The target was a bacterial thioredoxin family protein.

Target sequence: MKRREKREYPIKLIKFNDFDHEIDSTSRPVLMLCIRRDYQFGSQTDLIRDVLGRAAEGCPIDLKVCLVDDESNFALRDKLDIQGIPAFLLFDKGKEKDRLLGVADEERLRGFLNCALGWEL

Starting minibinder sequence: PSEYGLTLEEAEAYIRRFYANTPVTPEMIGLALYLFFKAAANGATPEEADRLVEEYAGEDYSDFEKFFFLSAVLNLLELAEAERRRRQ

Here is the predicted structure of the unmutated complex.
Amino acid sequence: MKRREKREYPIKLIKFNDFDHEIDSTSRPVLMLCIRRDYQFGSQTDLIRDVLGRAAEGCPIDLKVCLVDDESNFALRDKLDIQGIPAFLLFDKGKEKDRLLGVADEERLRGFLNCALGWEL
Amino acid sequence: PSEYGLTLEEAEAYIRRFYANTPVTPEMIGLALYLFFKAAANGATPEEADRLVEEYAGEDYSDFEKFFFLSAVLNLLELAEAERRRRQ
């Protein structure tokens, strides 16, 4: 049985001012994770890395992932009409396709991505 | 009741709506509500919320479940503060 290292998946930390640019500057789907970074919502970033890192072992994964820091002034929440965190928001070609609110486990995150993007994770 | 910005009924309705896709039990919802009101009575700070989650759930719950508790308490504290400001 081969031993393998835990796979990392790139996650870009962004600020509110960069939100629209990060969505509009790419043709790739964009997953925005809105969390409170200062309270260690690390399980949600770890979950993303586990799910996407494992999937990427089989084939290239074409998904840009951004972590949006929500601590500054809640402008992002008002822009997106969400009433809390954590929240996963999926954009494709500049338009929001779907959102997953609350704390996700592996099954919920896989199902969300599969449904929204037509994947089989 | 409303001295903390939200009634029990309002806080429970929020948890059930926002966390509709989070795999939690009714018992976990009950504990989240208890922790919210306890944090609200003890200064309503994020630091107190974190301390209370660790005190009451740190040994008996998974990391996933503890993140749910902390997420729920912090969201409710923010909602409660917004409601208190609106009434003023």

All structures and binding effects reported here were predicted by computation, not measured in the laboratory.

Introducing N75R into the starting binder sharply lowered predicted binding. Asn75, in the binder's fourth helix, had rested against target Gly84 and hydrogen-bonded to the backbone of target Ile85. The mutant could not be placed reliably, possibly because arginine is too long for such a close backbone approach.

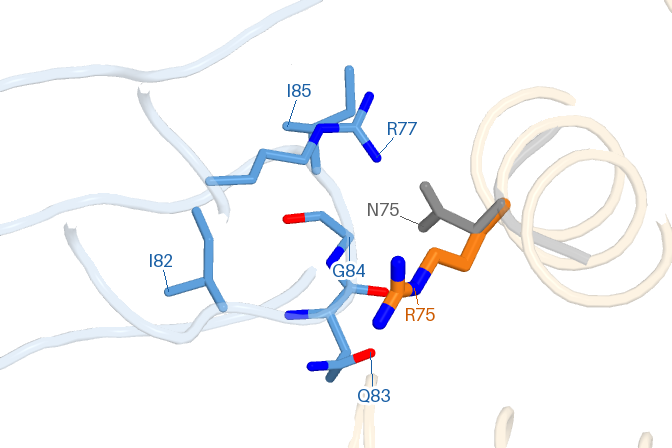
N75R overlaid on the earlier pose near target Arg77, Gly84 and Ile85, with the old side chain gray, the new one orange and target residues blue. Dashes in these pictures mark polar contacts in a single prediction; a bond that most other predictions lack is treated as absent in the text.

Engineered into the current lead, still the starting design, F18D and F68L greatly loosened modelled binding. Phe18, in the binder's first helix, had covered target Gln83, Gly84, Ile85, Leu101 and Gly102, whereas binder Phe68 only grazed target Val103. No dependable complex emerged. Placing a charge on that largely nonpolar patch was the likelier cause, although the mutations were not separated.

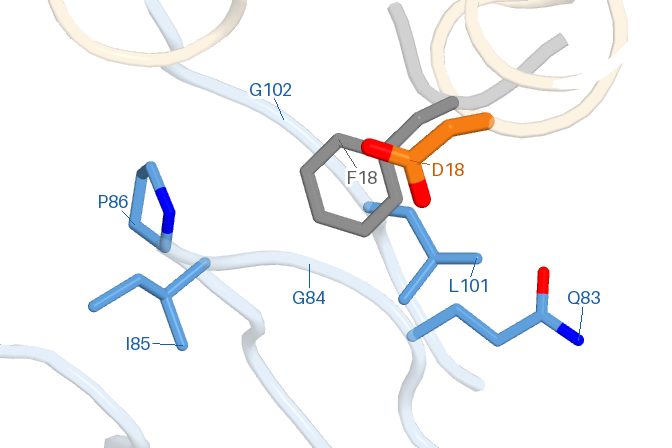
F18D beside target Gly84, Ile85, Leu101 and Gly102.

S71W with L74V impaired predicted binding. Binder Ser71 had touched target Phe41 and hydrogen-bonded to the Ile85 backbone. Tryptophan lay against target Tyr39, Ile85 and Pro86 without that bond, and binder Val74 met Tyr39, which leucine had only brushed. The added nonpolar contact apparently did not make up for the lost bond.

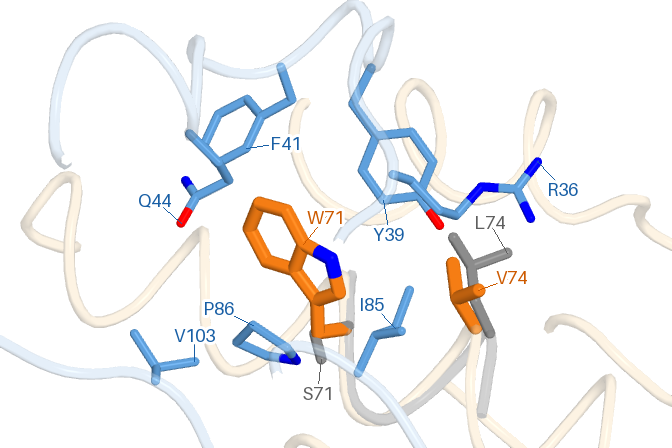
S71W and L74V among target Tyr39, Phe41, Ile85 and Pro86.

Introducing Y14W and P23A lowered computed binding. Binder Tyr14 had leaned on target Gln83 and hydrogen-bonded to its backbone, but tryptophan, which lacks the hydroxyl, scarcely reached it. In the binder's loop, alanine gave up the contacts of Pro23 with target Asp105 and Arg108. Either loss could have been responsible.

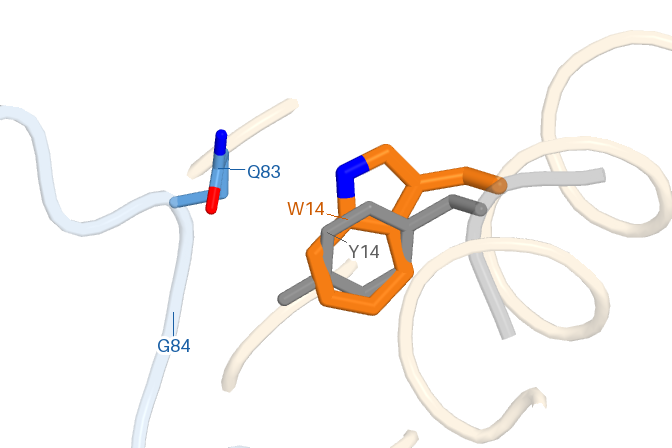
Y14W next to target Gln83 and Gly84.

In the current lead, L74K left predicted binding about the same and was not retained. Binder Leu74 had only skimmed target Arg36 and Tyr39. Lysine lay against Arg36 despite their like charges, suggesting a tolerant position.

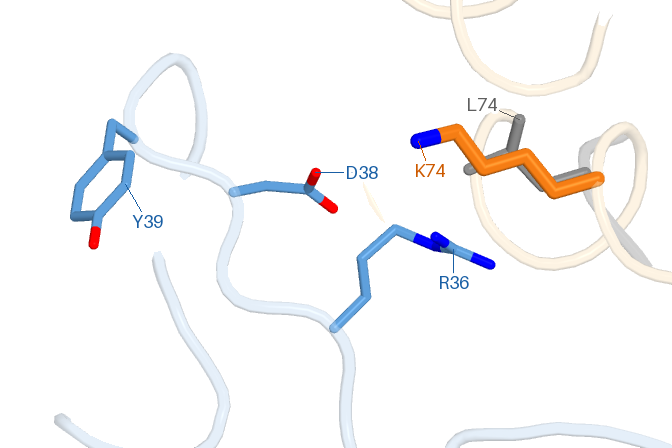
L74K near target Arg36, Asp38 and Tyr39.

N75M severely impaired modelled binding. Methionine touched target Gln83 and Gly84 but could not reproduce asparagine's hydrogen bond to the Ile85 backbone, and binder Tyr14 also lost its bond to Gln83. Together with the arginine mutant, this pointed to a need for a compact hydrogen-bonding side chain at position 75.

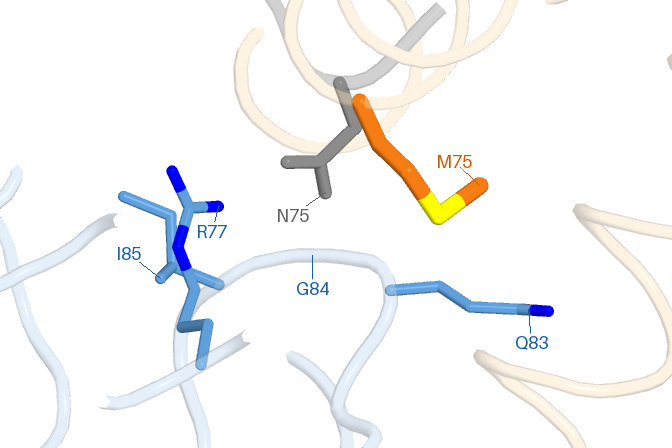
N75M alongside target Gln83, Gly84 and Ile85.

Introducing N21V and F67H raised predicted binding, and this mutant became the current lead. In the binder's loop, Val21 lost asparagine's contact with target Leu100 but kept the backbone hydrogen bond to target Arg108. In the fourth helix, Phe67 had made only glancing contacts. The smaller histidine settled against target Tyr39, Phe41, Gln44 and Val103 and hydrogen-bonded to the backbone of Phe41 and Gly42. Binder Val53 and Lys66 also reached Phe41, and binder Asp50 bonded to target Gln40. The contacts suggested position 67 as the source of the gain, without isolating it.

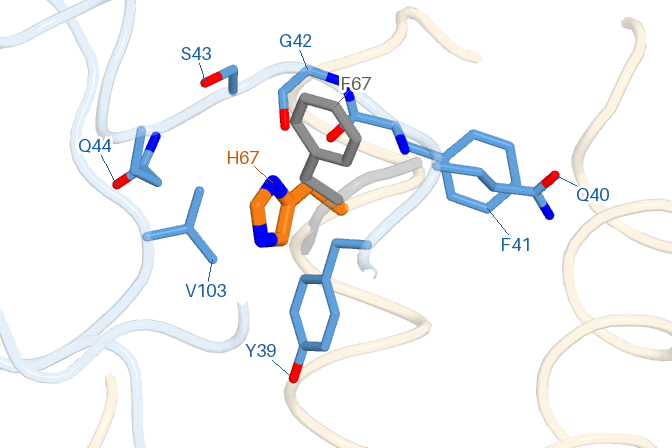
F67H among target Tyr39, Phe41, Gly42, Gln44 and Val103.

Engineered into this new lead, E59D and H67F loosened computed binding. Binder residue 59 stayed clear of the target in both forms. The restored phenylalanine touched target Gln40 and Val103 but lacked histidine's hydrogen bonds and its contacts with Phe41 and Gln44, consistent with a poorer fit for the larger ring.

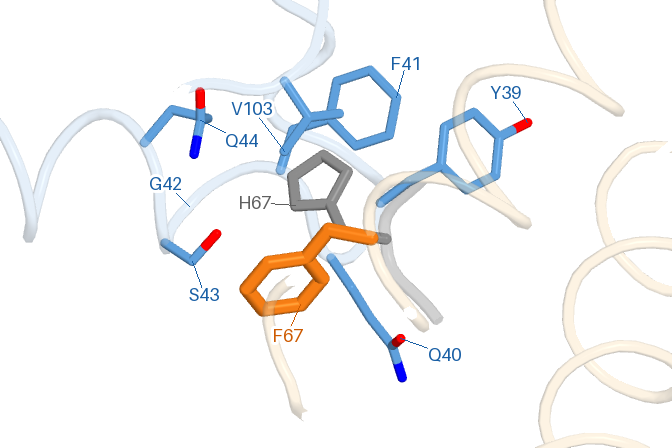
H67F among target Gln40, Phe41, Gln44 and Val103.

V53F with N75D markedly impaired predicted binding. Val53, in the binder's third helix, had touched target Phe41, and binder Asn75 had bonded to the Ile85 backbone. The mutant's position on the target was uncertain. Aspartate matches asparagine in size but lacks its hydrogen-bond donor, which may have mattered, though the bulkier Phe53 could also have interfered.

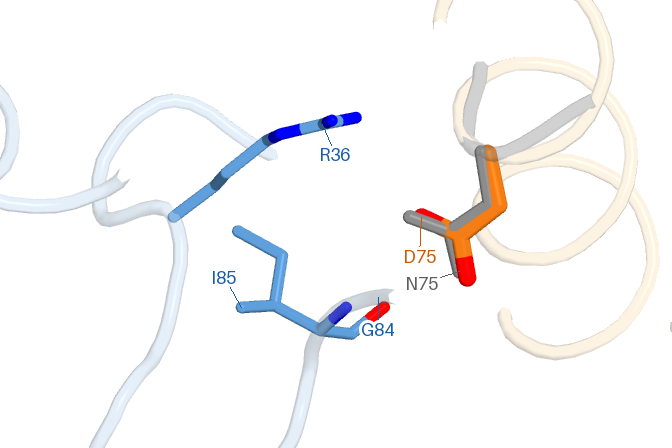
N75D overlaid on the earlier pose near target Arg36, Gly84 and Ile85.

Introducing Y19E and E54Q greatly lowered modelled binding. Binder Tyr19 had rested on target Gly102, and glutamate made no lasting contact in its place. Binder residue 54 remained marginal, near target Gln40. Glycine leaves the backbone exposed to a flat ring, so losing the tyrosine was the more plausible cause.

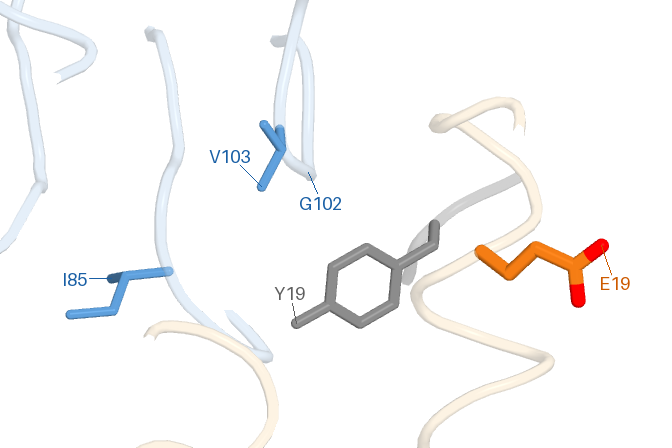
Y19E near target Ile85, Gly102 and Val103.

Built into the current lead, Y19K and V53A substantially loosened predicted binding. They removed the binder's ring at target Gly102 and shortened its side chain at target Phe41. No reliable binding mode was found, so their effects could not be distinguished.

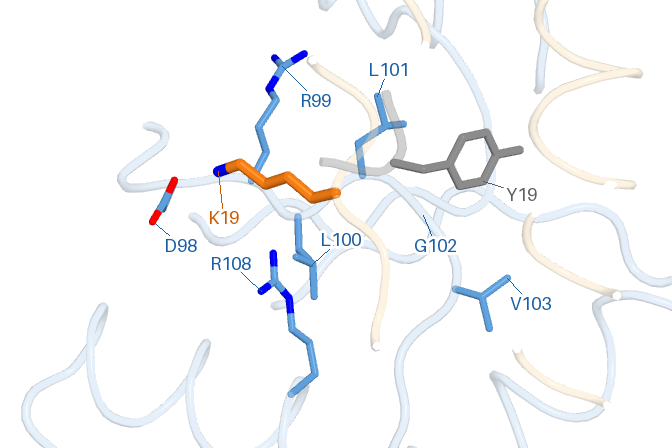
Y19K near target Leu101, Gly102, Val103 and Arg108.

E54V with F68Y strongly impaired computed binding. Binder Glu54 had barely reached target Gln40 and Phe41, and valine lost even that, while binder residue 68 still only grazed target Val103. These small changes did not explain the size of the effect, although binder Val53, Lys66 and His67 each lost an interaction with Phe41.

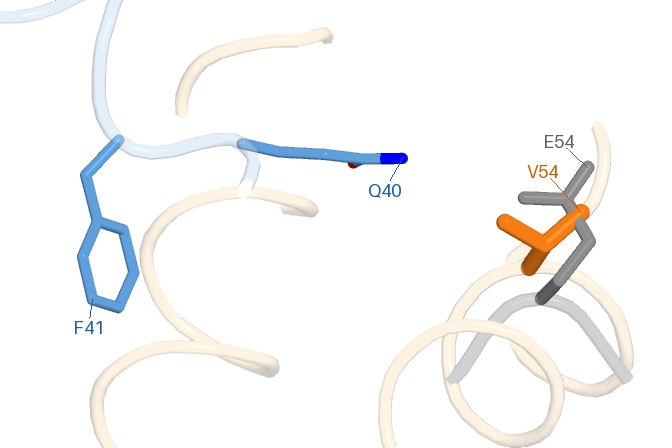
E54V near target Gln40 and Phe41.

Introducing S71D sharply lowered predicted binding. Aspartate formed a salt bridge with target Arg36 and touched Pro86 and Val103, but serine's hydrogen bond to the Ile85 backbone disappeared, as it had with tryptophan. A small hydroxyl apparently suited this site better than a charge, even a paired one.

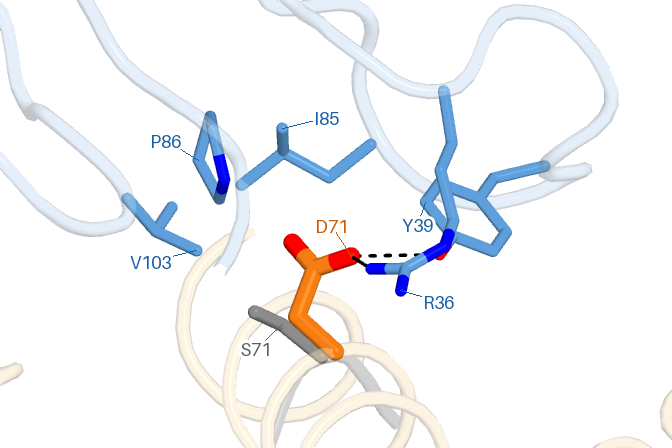
S71D among target Arg36, Ile85, Pro86 and Val103.

Engineered into the current lead, Y19R and D50P greatly loosened modelled binding. Arginine left target Gly102 and only brushed Leu101 and Arg108. Proline removed the bond from binder Asp50 to target Gln40 and may have strained the third helix. Binder Phe18 also slipped off target Gln83 and Gly84. Every charged replacement of Tyr19 had thus fared poorly, though none was tested alone.

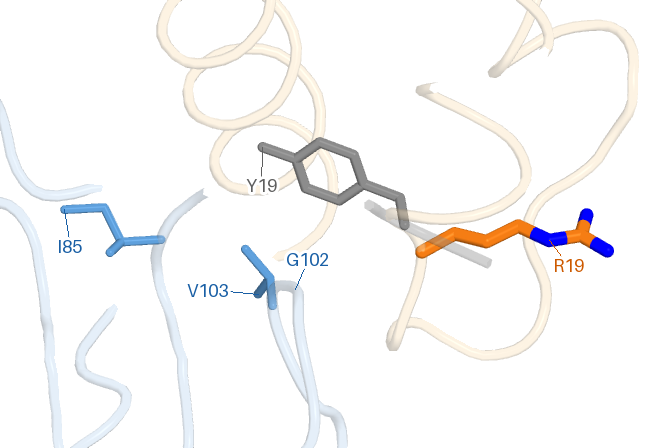
Y19R near target Ile85, Gly102 and Val103.

F64V with K66M impaired predicted binding. Binder Phe64 had spanned target Val103, Ala104 and Asp105, whereas valine reached only Asp105. Binder Met66 kept lysine's contact with target Phe41, but neighbouring His67 lost its hold there. Reduced coverage at position 64 was one plausible explanation.

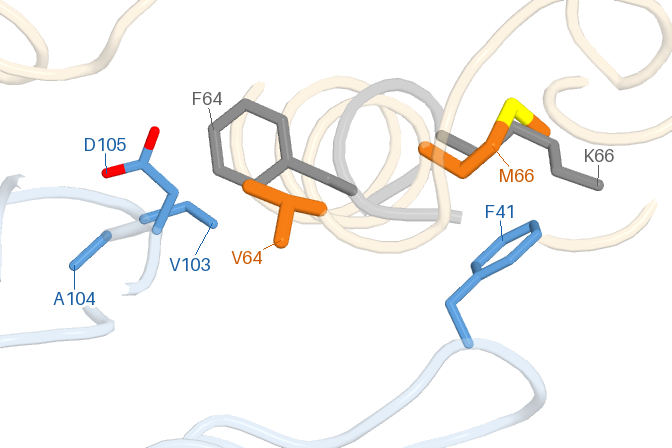
F64V and K66M with target Phe41, Val103, Ala104 and Asp105.

Introducing F18S and S71N drastically lowered computed binding. The first removed the binder's broad aromatic contact around target Gly84 and Leu101, and the second enlarged the side chain bonded to the Ile85 backbone. The complex could not be modelled with confidence, and either mutation may have sufficed.

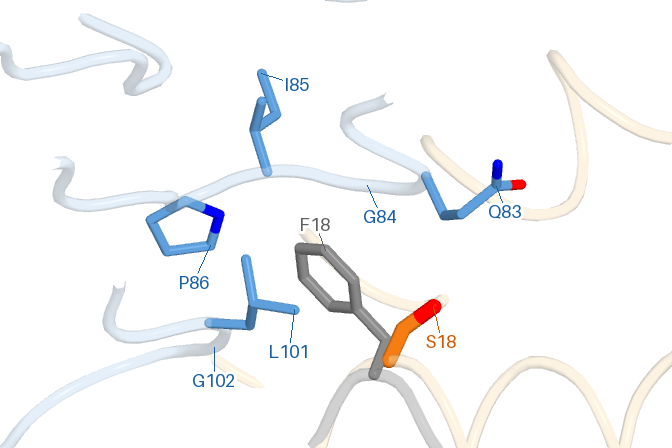
F18S beside target Gly84, Ile85, Leu101 and Gly102.

Engineered into the current lead, H67L tightened predicted binding and was retained. Leucine gave up histidine's backbone hydrogen bonds but nestled against target Gln40, Phe41, Gln44 and Val103. Binder Pro46 and Asp50 gained contact with target Tyr39, and binder Ser71 with Phe41, while Val53 and Lys66 withdrew from Phe41 and Asp50 lost its bond to Gln40. Across phenylalanine, histidine and leucine, fit therefore seemed more important than hydrogen bonding.

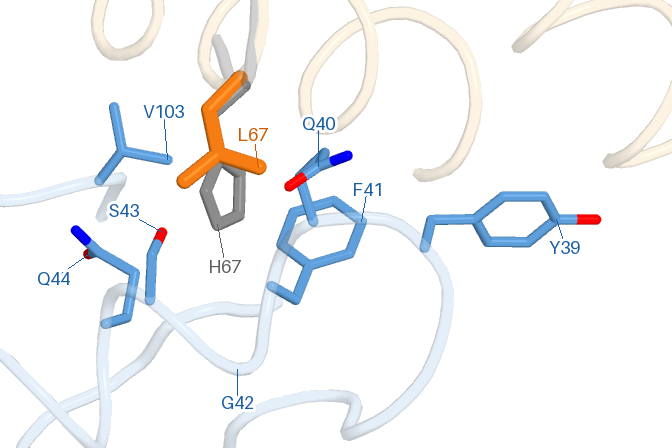
H67L among target Gln40, Phe41, Gln44 and Val103.

This mutant, carrying N21V and F67L relative to the start, was the best design overall, with stronger predicted binding and a confidently modelled interface.

Final sequence: PSEYGLTLEEAEAYIRRFYAVTPVTPEMIGLALYLFFKAAANGATPEEADRLVEEYAGEDYSDFEKLFFLSAVLNLLELAEAERRRRQ

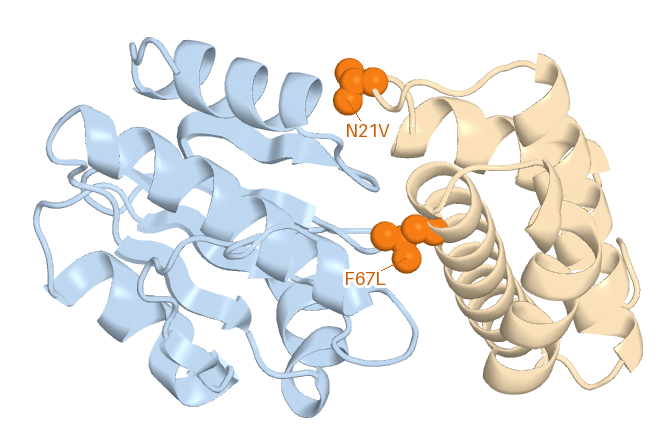
The final complex, with the target pale blue, the binder pale orange and side chains that differ from the start as orange spheres.

Overall, the predictions favored a binder that paired small polar side chains with the target's backbone and surrounded them with well-fitted nonpolar contacts. Binder Ser71 and Asn75, both bonded to target Ile85, had the clearest support, and leucine was preferred at position 67, against target Phe41, Gln44 and Val103. Less directly, the double mutants favored keeping aromatic rings in the binder: Phe18 across target Gly84, Ile85 and Leu101, Tyr19 on Gly102, Phe64 along Val103 to Asp105, and Tyr14 with its bond to Gln83. Binder position 74 tolerated lysine. The changes to avoid were larger or charged side chains at 71 and 75, a return to phenylalanine at 67, and probably charged or small polar replacements for the rings at 18 and 19.